User: The target is the bleomycin resistance protein from Actinomycetes.

Target sequence: MRRARTGETERHQGPDRTLPPRDAVRSGRTHRPPPEERVSAAPGPVVFERVAPVVPVRDLAAALARYGRLGFTTEPYEDGSRYGFVSRGAVELHLTEWAEHDPLRTGAVVYLYVSDADAVHAEWAAADPPGRLTGPADTPYGLREFGYVDPDGTLHRVGSPHSSSAAAAG

Starting minibinder: NNMTVEELFDELLEMAEEADEYLDEGDKEAWKEVLEDIVELLEEYGRENPSDFIELFIVRVEVALLYGDVKVYDILKELIDKYR

Predicted structure:
Amino acid sequence: MRRARTGETERHQGPDRTLPPRDAVRSGRTHRPPPEERVSAAPGPVVFERVAPVVPVRDLAAALARYGRLGFTTEPYEDGSRYGFVSRGAVELHLTEWAEHDPLRTGAVVYLYVSDADAVHAEWAAADPPGRLTGPADTPYGLREFGYVDPDGTLHRVGSPHSSSAAAAG
Amino acid sequence: NNMTVEELFDELLEMAEEADEYLDEGDKEAWKEVLEDIVELLEEYGRENPSDFIELFIVRVEVALLYGDVKVYDILKELIDKYR
């Protein structure tokens, strides 16, 4: 039972027309009750935990298959839904199916920080997904980066630290 | 090389019109070559003039290349008009 990774279990599916939530991965892990002299009025700090961009696609089944070829774990929200989830490591995207989505007019871009852009590029080149794969190349902002544009017009920029950026950090 | 953004836009639209004419004539090889030249021009401009819009323009042309028989003049003109 897959849930939104703001945290999750399976019985948390919203059955109505709103977009499905991804619950926080358990926020109440081992914390507790605090004993204390503290009066209840003081708010505690909030933590932003993660983000899952929602990317439009024309055909959810085709998009899920494409991300699967790229090594993502994929899951439609429910049978017949127009929504899906793709994840790999700490990276998560949501997909929303929109039949009138126009790949020639979208502005969808995501940046994926990975540990080794060359290794990911070689993997994705071998998988030969539909779309265009460019790079990899060194960038002036300290990353080794490549691009992948898929049939839905989404640009995936994929970057890892460049060896000269490690030297510049010294 | 040291072109202004308006000179870039004029050049892009001229090349797009040329590409669309090749497509109307059924010359997909020439159409593809012009679109690849458009990407090269955008990449060169972006190296000299970093800007957020260059990436979007490149993506549009890359998607057109992927689909293989797309007229691009109106697509690029719409982008240019939104930028202005």

All structures and binding effects here are computed, so experiments might show something different.

In the first round, what do p.Glu62Asn and p.Leu66Ile do to the binder?

Advisor: Together they are predicted to improve binding, and the pair becomes the baseline. Both sit in helix 3. Glu62 forms a salt bridge with target Arg132, whereas Asn62 hydrogen-bonds to it and also touches target Val149. Ile66 keeps leucine's contacts with target Gly131 and Pro151 while adding Arg132 and Val149, and binder Tyr67 now rests against Pro151 too. Fuller packing probably helps, though neither mutation can be credited alone.

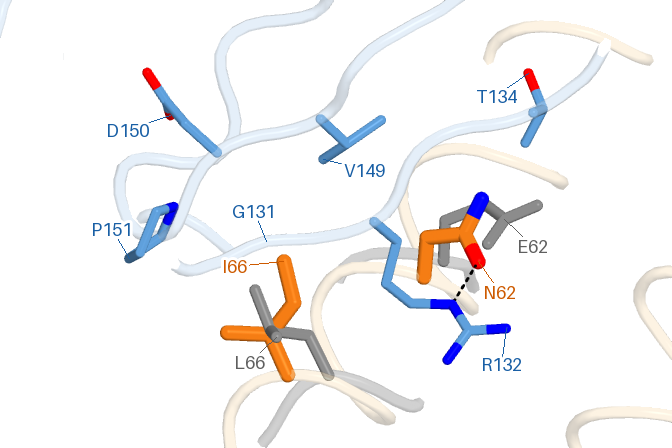
The p.Glu62Asn and p.Leu66Ile mutations near target Gly131, Arg132, Val149 and Pro151, with old side chains gray, new ones orange and target residues blue. Each close-up shows one of several predicted models, with close polar atoms joined by dashes; some don't hold up in repeat predictions, and the text doesn't count them.

User: What about p.Arg60Ile?

Advisor: It is expected to reduce affinity, so the baseline stays. Arg60, in helix 3, hydrogen-bonds to the backbone of target Leu104, Arg105 and Thr106. Isoleucine's side chain cannot donate hydrogen bonds and only leans on Leu104, which likely loosens the hold on this loop.

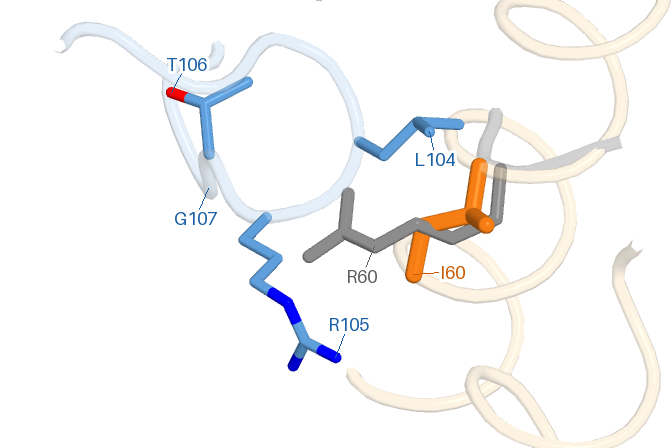
The p.Arg60Ile mutation beside target Leu104, Arg105 and Thr106.

User: How does p.Ala64His fare?

Advisor: This mutation is predicted to be strongly deleterious and is dropped. Ala64, in helix 3, just grazes target Leu104. With histidine, the binder cannot be placed reliably, so crowding by the larger ring is only a guess.

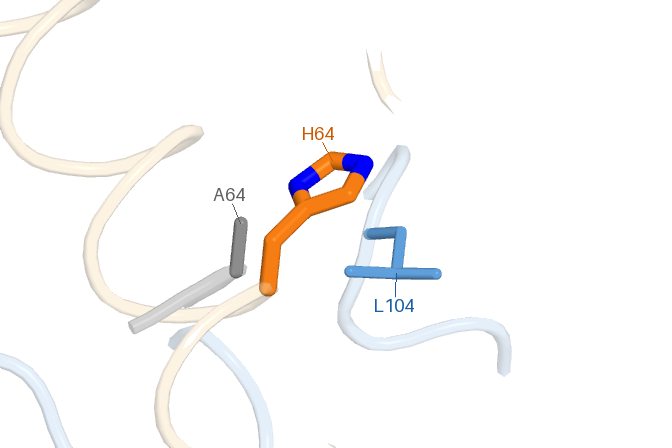
The p.Ala64His mutation with target Leu104.

User: And p.Val63Ala?

Advisor: It is predicted to impair binding severely, and valine stays. Val63, in helix 3, nestles against target Pro103 and Leu104. The alanine variant yields no trustworthy bound structure, but a lone methyl group plausibly covers too little of this nonpolar patch.

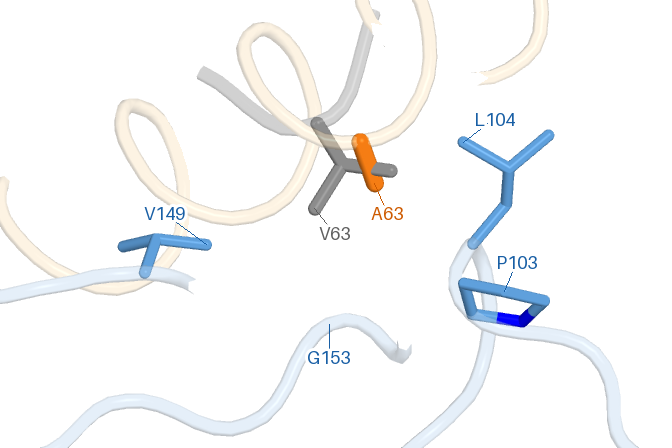
The p.Val63Ala mutation near target Pro103, Leu104, Val149 and Gly153.

User: What happens with p.Ile66Met?

Advisor: Methionine is expected to reduce affinity, leaving the baseline as it is. It still touches target Gly131, Arg132 and Val149, but trades Pro151 for Asp150. The flexible chain may fit this surface less snugly than branched isoleucine does.

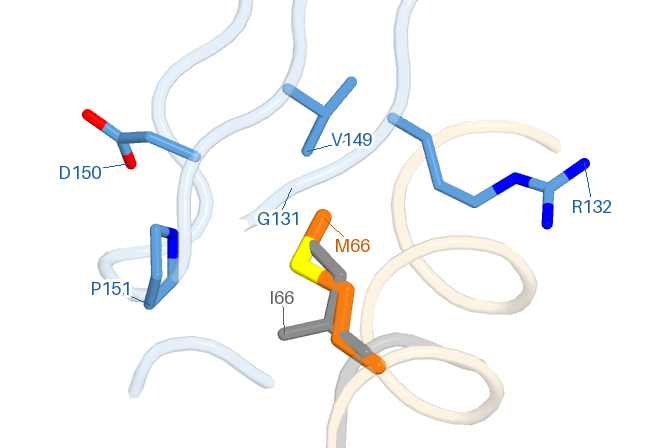
The p.Ile66Met mutation among target Gly131, Arg132, Val149, Asp150 and Pro151.

User: The next round combines p.Val59Thr, p.Asn62Glu and p.Ile66Leu. What is the result?

Advisor: The combination is predicted to impair binding greatly and is discarded. In helix 3, the more polar Thr59 keeps valine's contact with target Val149 but loses Leu155. Positions 62 and 66 revert to their starting residues and narrower packing. The salt bridge from binder Glu55 to target Arg157 also disappears, as does the packing of binder Leu65 on target Arg132 and binder Tyr67 on target Pro151. The losses run along the helix, and no single mutation can be blamed.

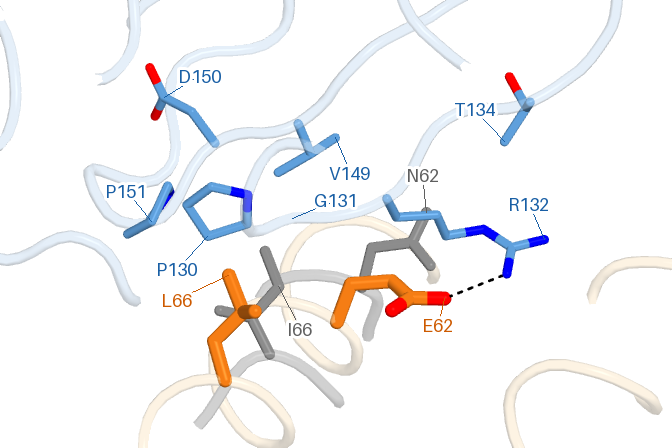
The p.Asn62Glu and p.Ile66Leu mutations near target Gly131, Arg132, Val149 and Pro151.

User: What does p.Glu43Asn do?

Advisor: It is predicted to be neutral and is not adopted. Glu43, in helix 2, only brushes target Thr134, and asparagine makes no lasting contact, so little seems to be at stake in this baseline.

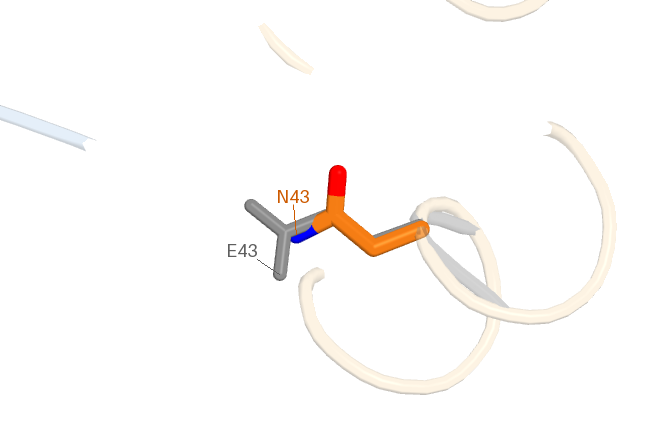
The p.Glu43Asn mutation, with the old binder laid onto the new pose and no target residue close enough to draw.

User: And p.Glu78Ile?

Advisor: That is predicted to be deleterious, so glutamate remains. From helix 4, Glu78 forms a salt bridge with target Arg105. Uncharged isoleucine has no persistent contact to offer in its place, which probably explains the cost.

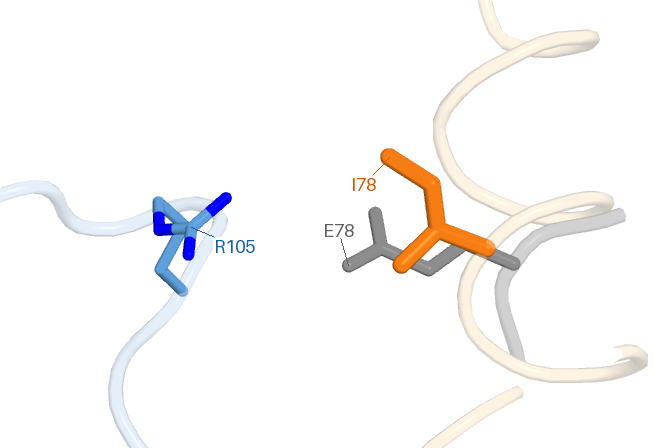
The p.Glu78Ile mutation with target Arg105.

User: How about p.Glu43Leu with p.Val63Ile?

Advisor: This pair is expected to reduce affinity sharply and is set aside. In the baseline, Glu43 lies at the edge of target Thr134, while Val63 sits against target Pro103 and Leu104. The variant has no dependable placement to compare. Isoleucine may overfill the valine site, but its effect is not isolated.

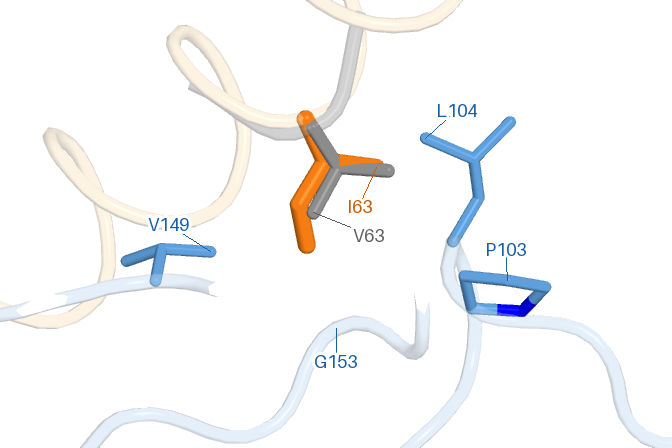
The p.Val63Ile mutation near target Pro103, Leu104 and Val149.

User: What if p.Val63Ile comes with p.Tyr67Phe?

Advisor: These are also predicted to be strongly deleterious, and the baseline holds. Tyr67, in helix 3, lies against target Pro103 and Pro151 and hydrogen-bonds to the Pro151 backbone. Phenylalanine lacks the hydroxyl for such a bond, though the new complex is too uncertain to inspect. Ile63 is common to this round and the previous one, making it a suspect without proving it responsible.

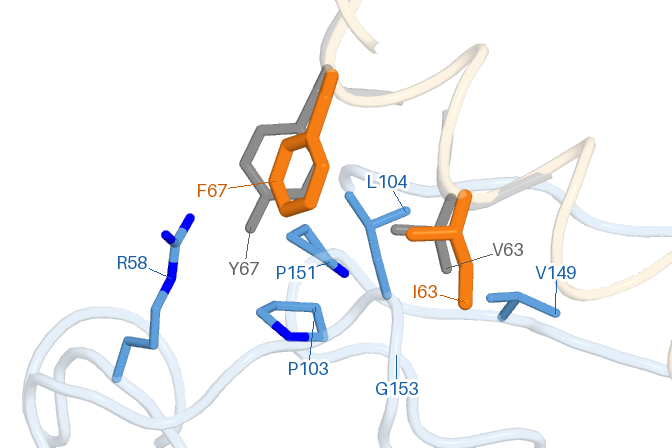
The p.Val63Ile and p.Tyr67Phe mutations near target Arg58, Pro103, Leu104 and Pro151.

User: What comes of p.Glu21Asp, p.Ser51Gly and p.Glu55Asp?

Advisor: They are expected to enhance affinity greatly, and all three enter the baseline. Position 21 in helix 1 and position 51 in a loop make no stable target contact before or after. In helix 3, Asp55 keeps glutamate's contact with target Leu155 and its salt bridge to Arg157.

The gains appear in helix 2, where binder Glu43 hydrogen-bonds to target Thr134 and pairs with target Arg157, and binder Arg47 meets target Ala137. Meanwhile binder Val59 and Ile75 lose touch with target Val149 and Leu104, respectively. A shorter acid or a more flexible loop may let helix 2 settle closer, but the contributions cannot be separated.

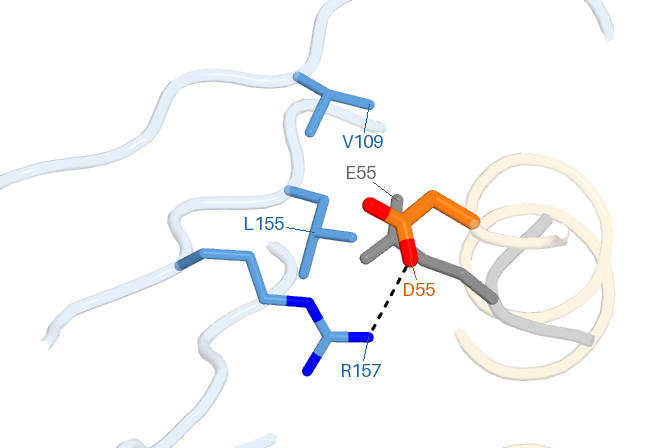
The p.Glu55Asp mutation beside target Val109, Leu155 and Arg157.

User: What is the effect of p.Val5Ile?

Advisor: Affinity is expected to stay about the same, and the baseline keeps valine. Neither side chain engages the target consistently from this position in helix 1.

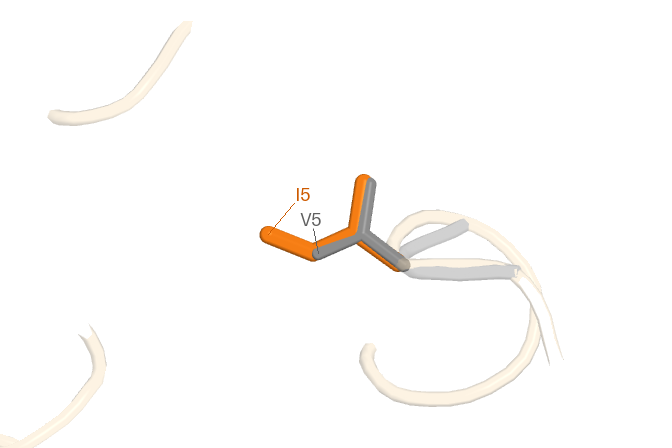
The p.Val5Ile mutation, with no target residue near enough to show.

User: And p.Asp52Tyr?

Advisor: Tyrosine is predicted to be beneficial and joins the baseline. Asp52, in helix 3, has no regular partner on the target, whereas Tyr52 lies against target Gly107 and Val109 and hydrogen-bonds to the Gly107 backbone. Binder Ile75 also regains target Leu104, although binder Tyr67 loses a hydrogen bond to target Arg58. The longer aromatic side chain seems to reach surface that aspartate leaves unused.

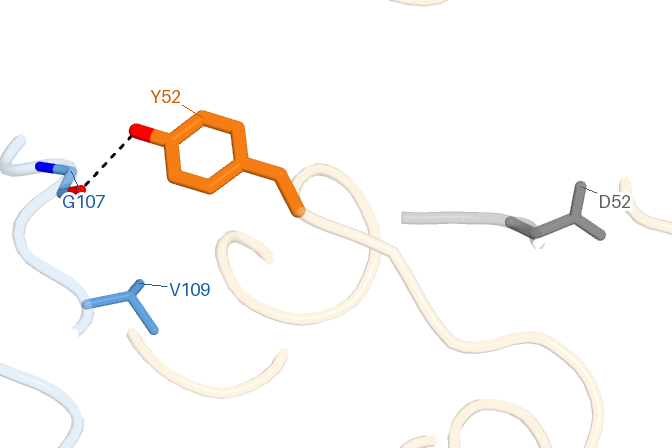
The p.Asp52Tyr mutation near target Gly107 and Val109, with the old binder laid onto the new pose.

User: How do p.Glu36Asp and p.Ala64Phe fare together?

Advisor: They are predicted to impair binding markedly, and neither is kept. In helix 2, Asp36 turns a marginal contact with target Arg132 into a salt bridge, and Phe64 presses on target Leu104, which alanine hardly reaches. However, binder Lys32 now brings its positive charge near Arg132, and binder Tyr52 loses its hold on target Gly107 and Val109. Local gains may come at the price of shifting the binder, though either mutation could be the cause.

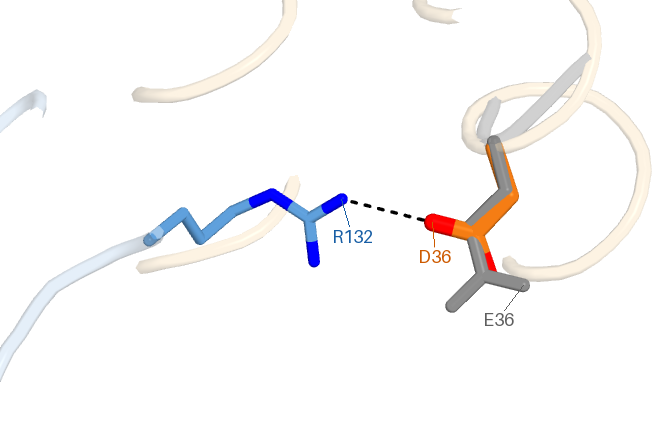
The p.Glu36Asp mutation with target Arg132.

User: What does p.Val63Ala do on the current baseline?

Advisor: Again it is expected to reduce affinity greatly, and it is rejected. This time the contacts can be read: Ala63 keeps target Leu104 but loses Pro103, and binder Ile75 slips off Leu104. A new contact between binder Asp55 and target Val109 apparently cannot compensate, supporting the idea that alanine is too small here.

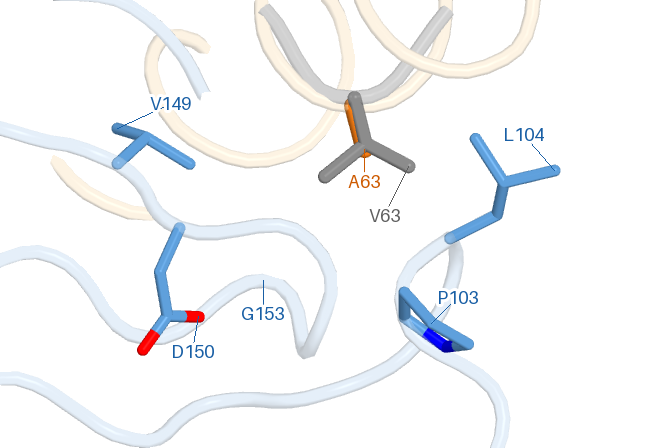
The p.Val63Ala mutation beside target Pro103, Leu104 and Val149.

User: What about p.Ile66Phe?

Advisor: The prediction is that it impairs binding, so isoleucine stays. The ring retains target Gly131 and Pro151 and adds Pro130, but gives up Arg132 and Val149, even as binder Val59 recovers Val149. Shape seems to matter more than bulk, since of the residues tried here only isoleucine spans Arg132, Val149 and Pro151.

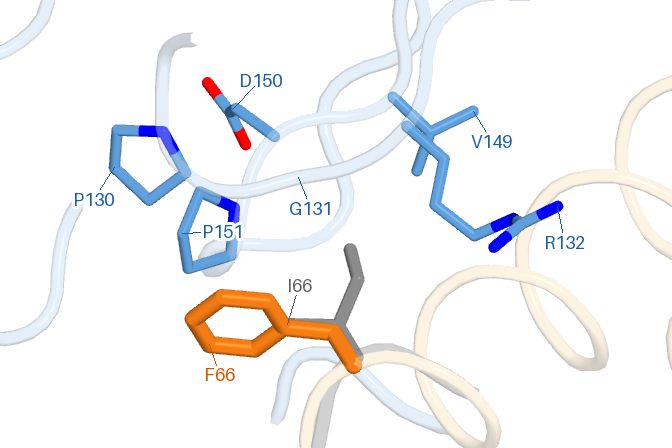
The p.Ile66Phe mutation among target Pro130, Gly131, Arg132, Val149 and Pro151.

User: And p.Glu43Gln, p.Tyr52Asn and p.Asn62Glu?

Advisor: This set is predicted to be strongly deleterious and is not carried forward. Gln43 still hydrogen-bonds to target Thr134 but no longer packs against it, and Asn52 loses tyrosine's contacts with target Gly107 and Val109. Glu62 keeps its packing and replaces the hydrogen bond to target Arg132 with a salt bridge. Binder Arg47, Asp55 and Tyr67 gain contacts with target Pro140, Val109 and Arg58, respectively. Losing Tyr52 probably contributes, given its earlier benefit alone, but the shares are unknown.

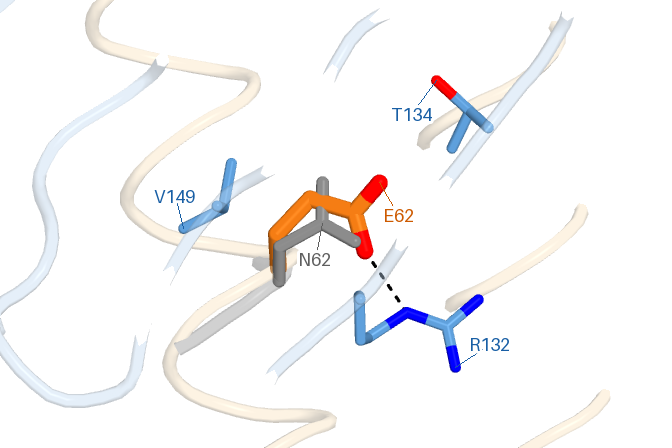
The p.Asn62Glu mutation near target Arg132, Thr134 and Val149.

User: Which design is best overall?

Advisor: The one carrying p.Glu21Asp, p.Ser51Gly, p.Asp52Tyr, p.Glu55Asp, p.Glu62Asn and p.Leu66Ile. Together these are predicted to improve binding greatly over the start, with a confidently modelled interface.

Final sequence: NNMTVEELFDELLEMAEEADDYLDEGDKEAWKEVLEDIVELLEEYGRENPGYFIDLFIVRVNVALIYGDVKVYDILKELIDKYR

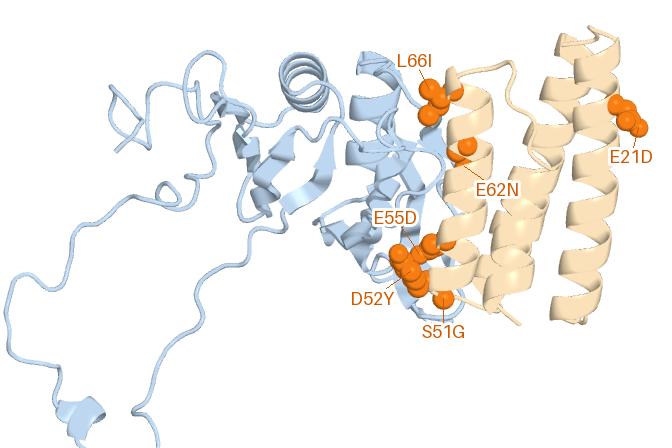
The whole final complex, with the target pale blue, the binder pale orange and side chains that differ from the start as orange spheres.

User: So what does this target want from a binder?

Advisor: The predictions favor an interface carried by helix 3, with closely fitted nonpolar side chains: Val63 on target Pro103 and Leu104, and Ile66 across target Gly131, Arg132, Val149 and Pro151. Around these, they favor Arg60 and Tyr52 hydrogen-bonding to the target's loop backbone from Leu104 to Gly107, and Glu78 in helix 4 pairing with target Arg105.

Support is less direct for residues whose evidence comes from combined mutations. These are binder Asp55 facing target Arg157, Asn62 at target Arg132, Val59 on target Leu155, Tyr67 at target Pro151 and Glu43 at target Thr134.

The predictions argue against shrinking binder Val63, placing methionine or phenylalanine at 66, and swapping Arg60 or Glu78 for isoleucine. Position 64 looks best kept small, and isoleucine at 63 is suspect. An added salt bridge or larger ring is not expected to be enough when existing contacts are lost along with it.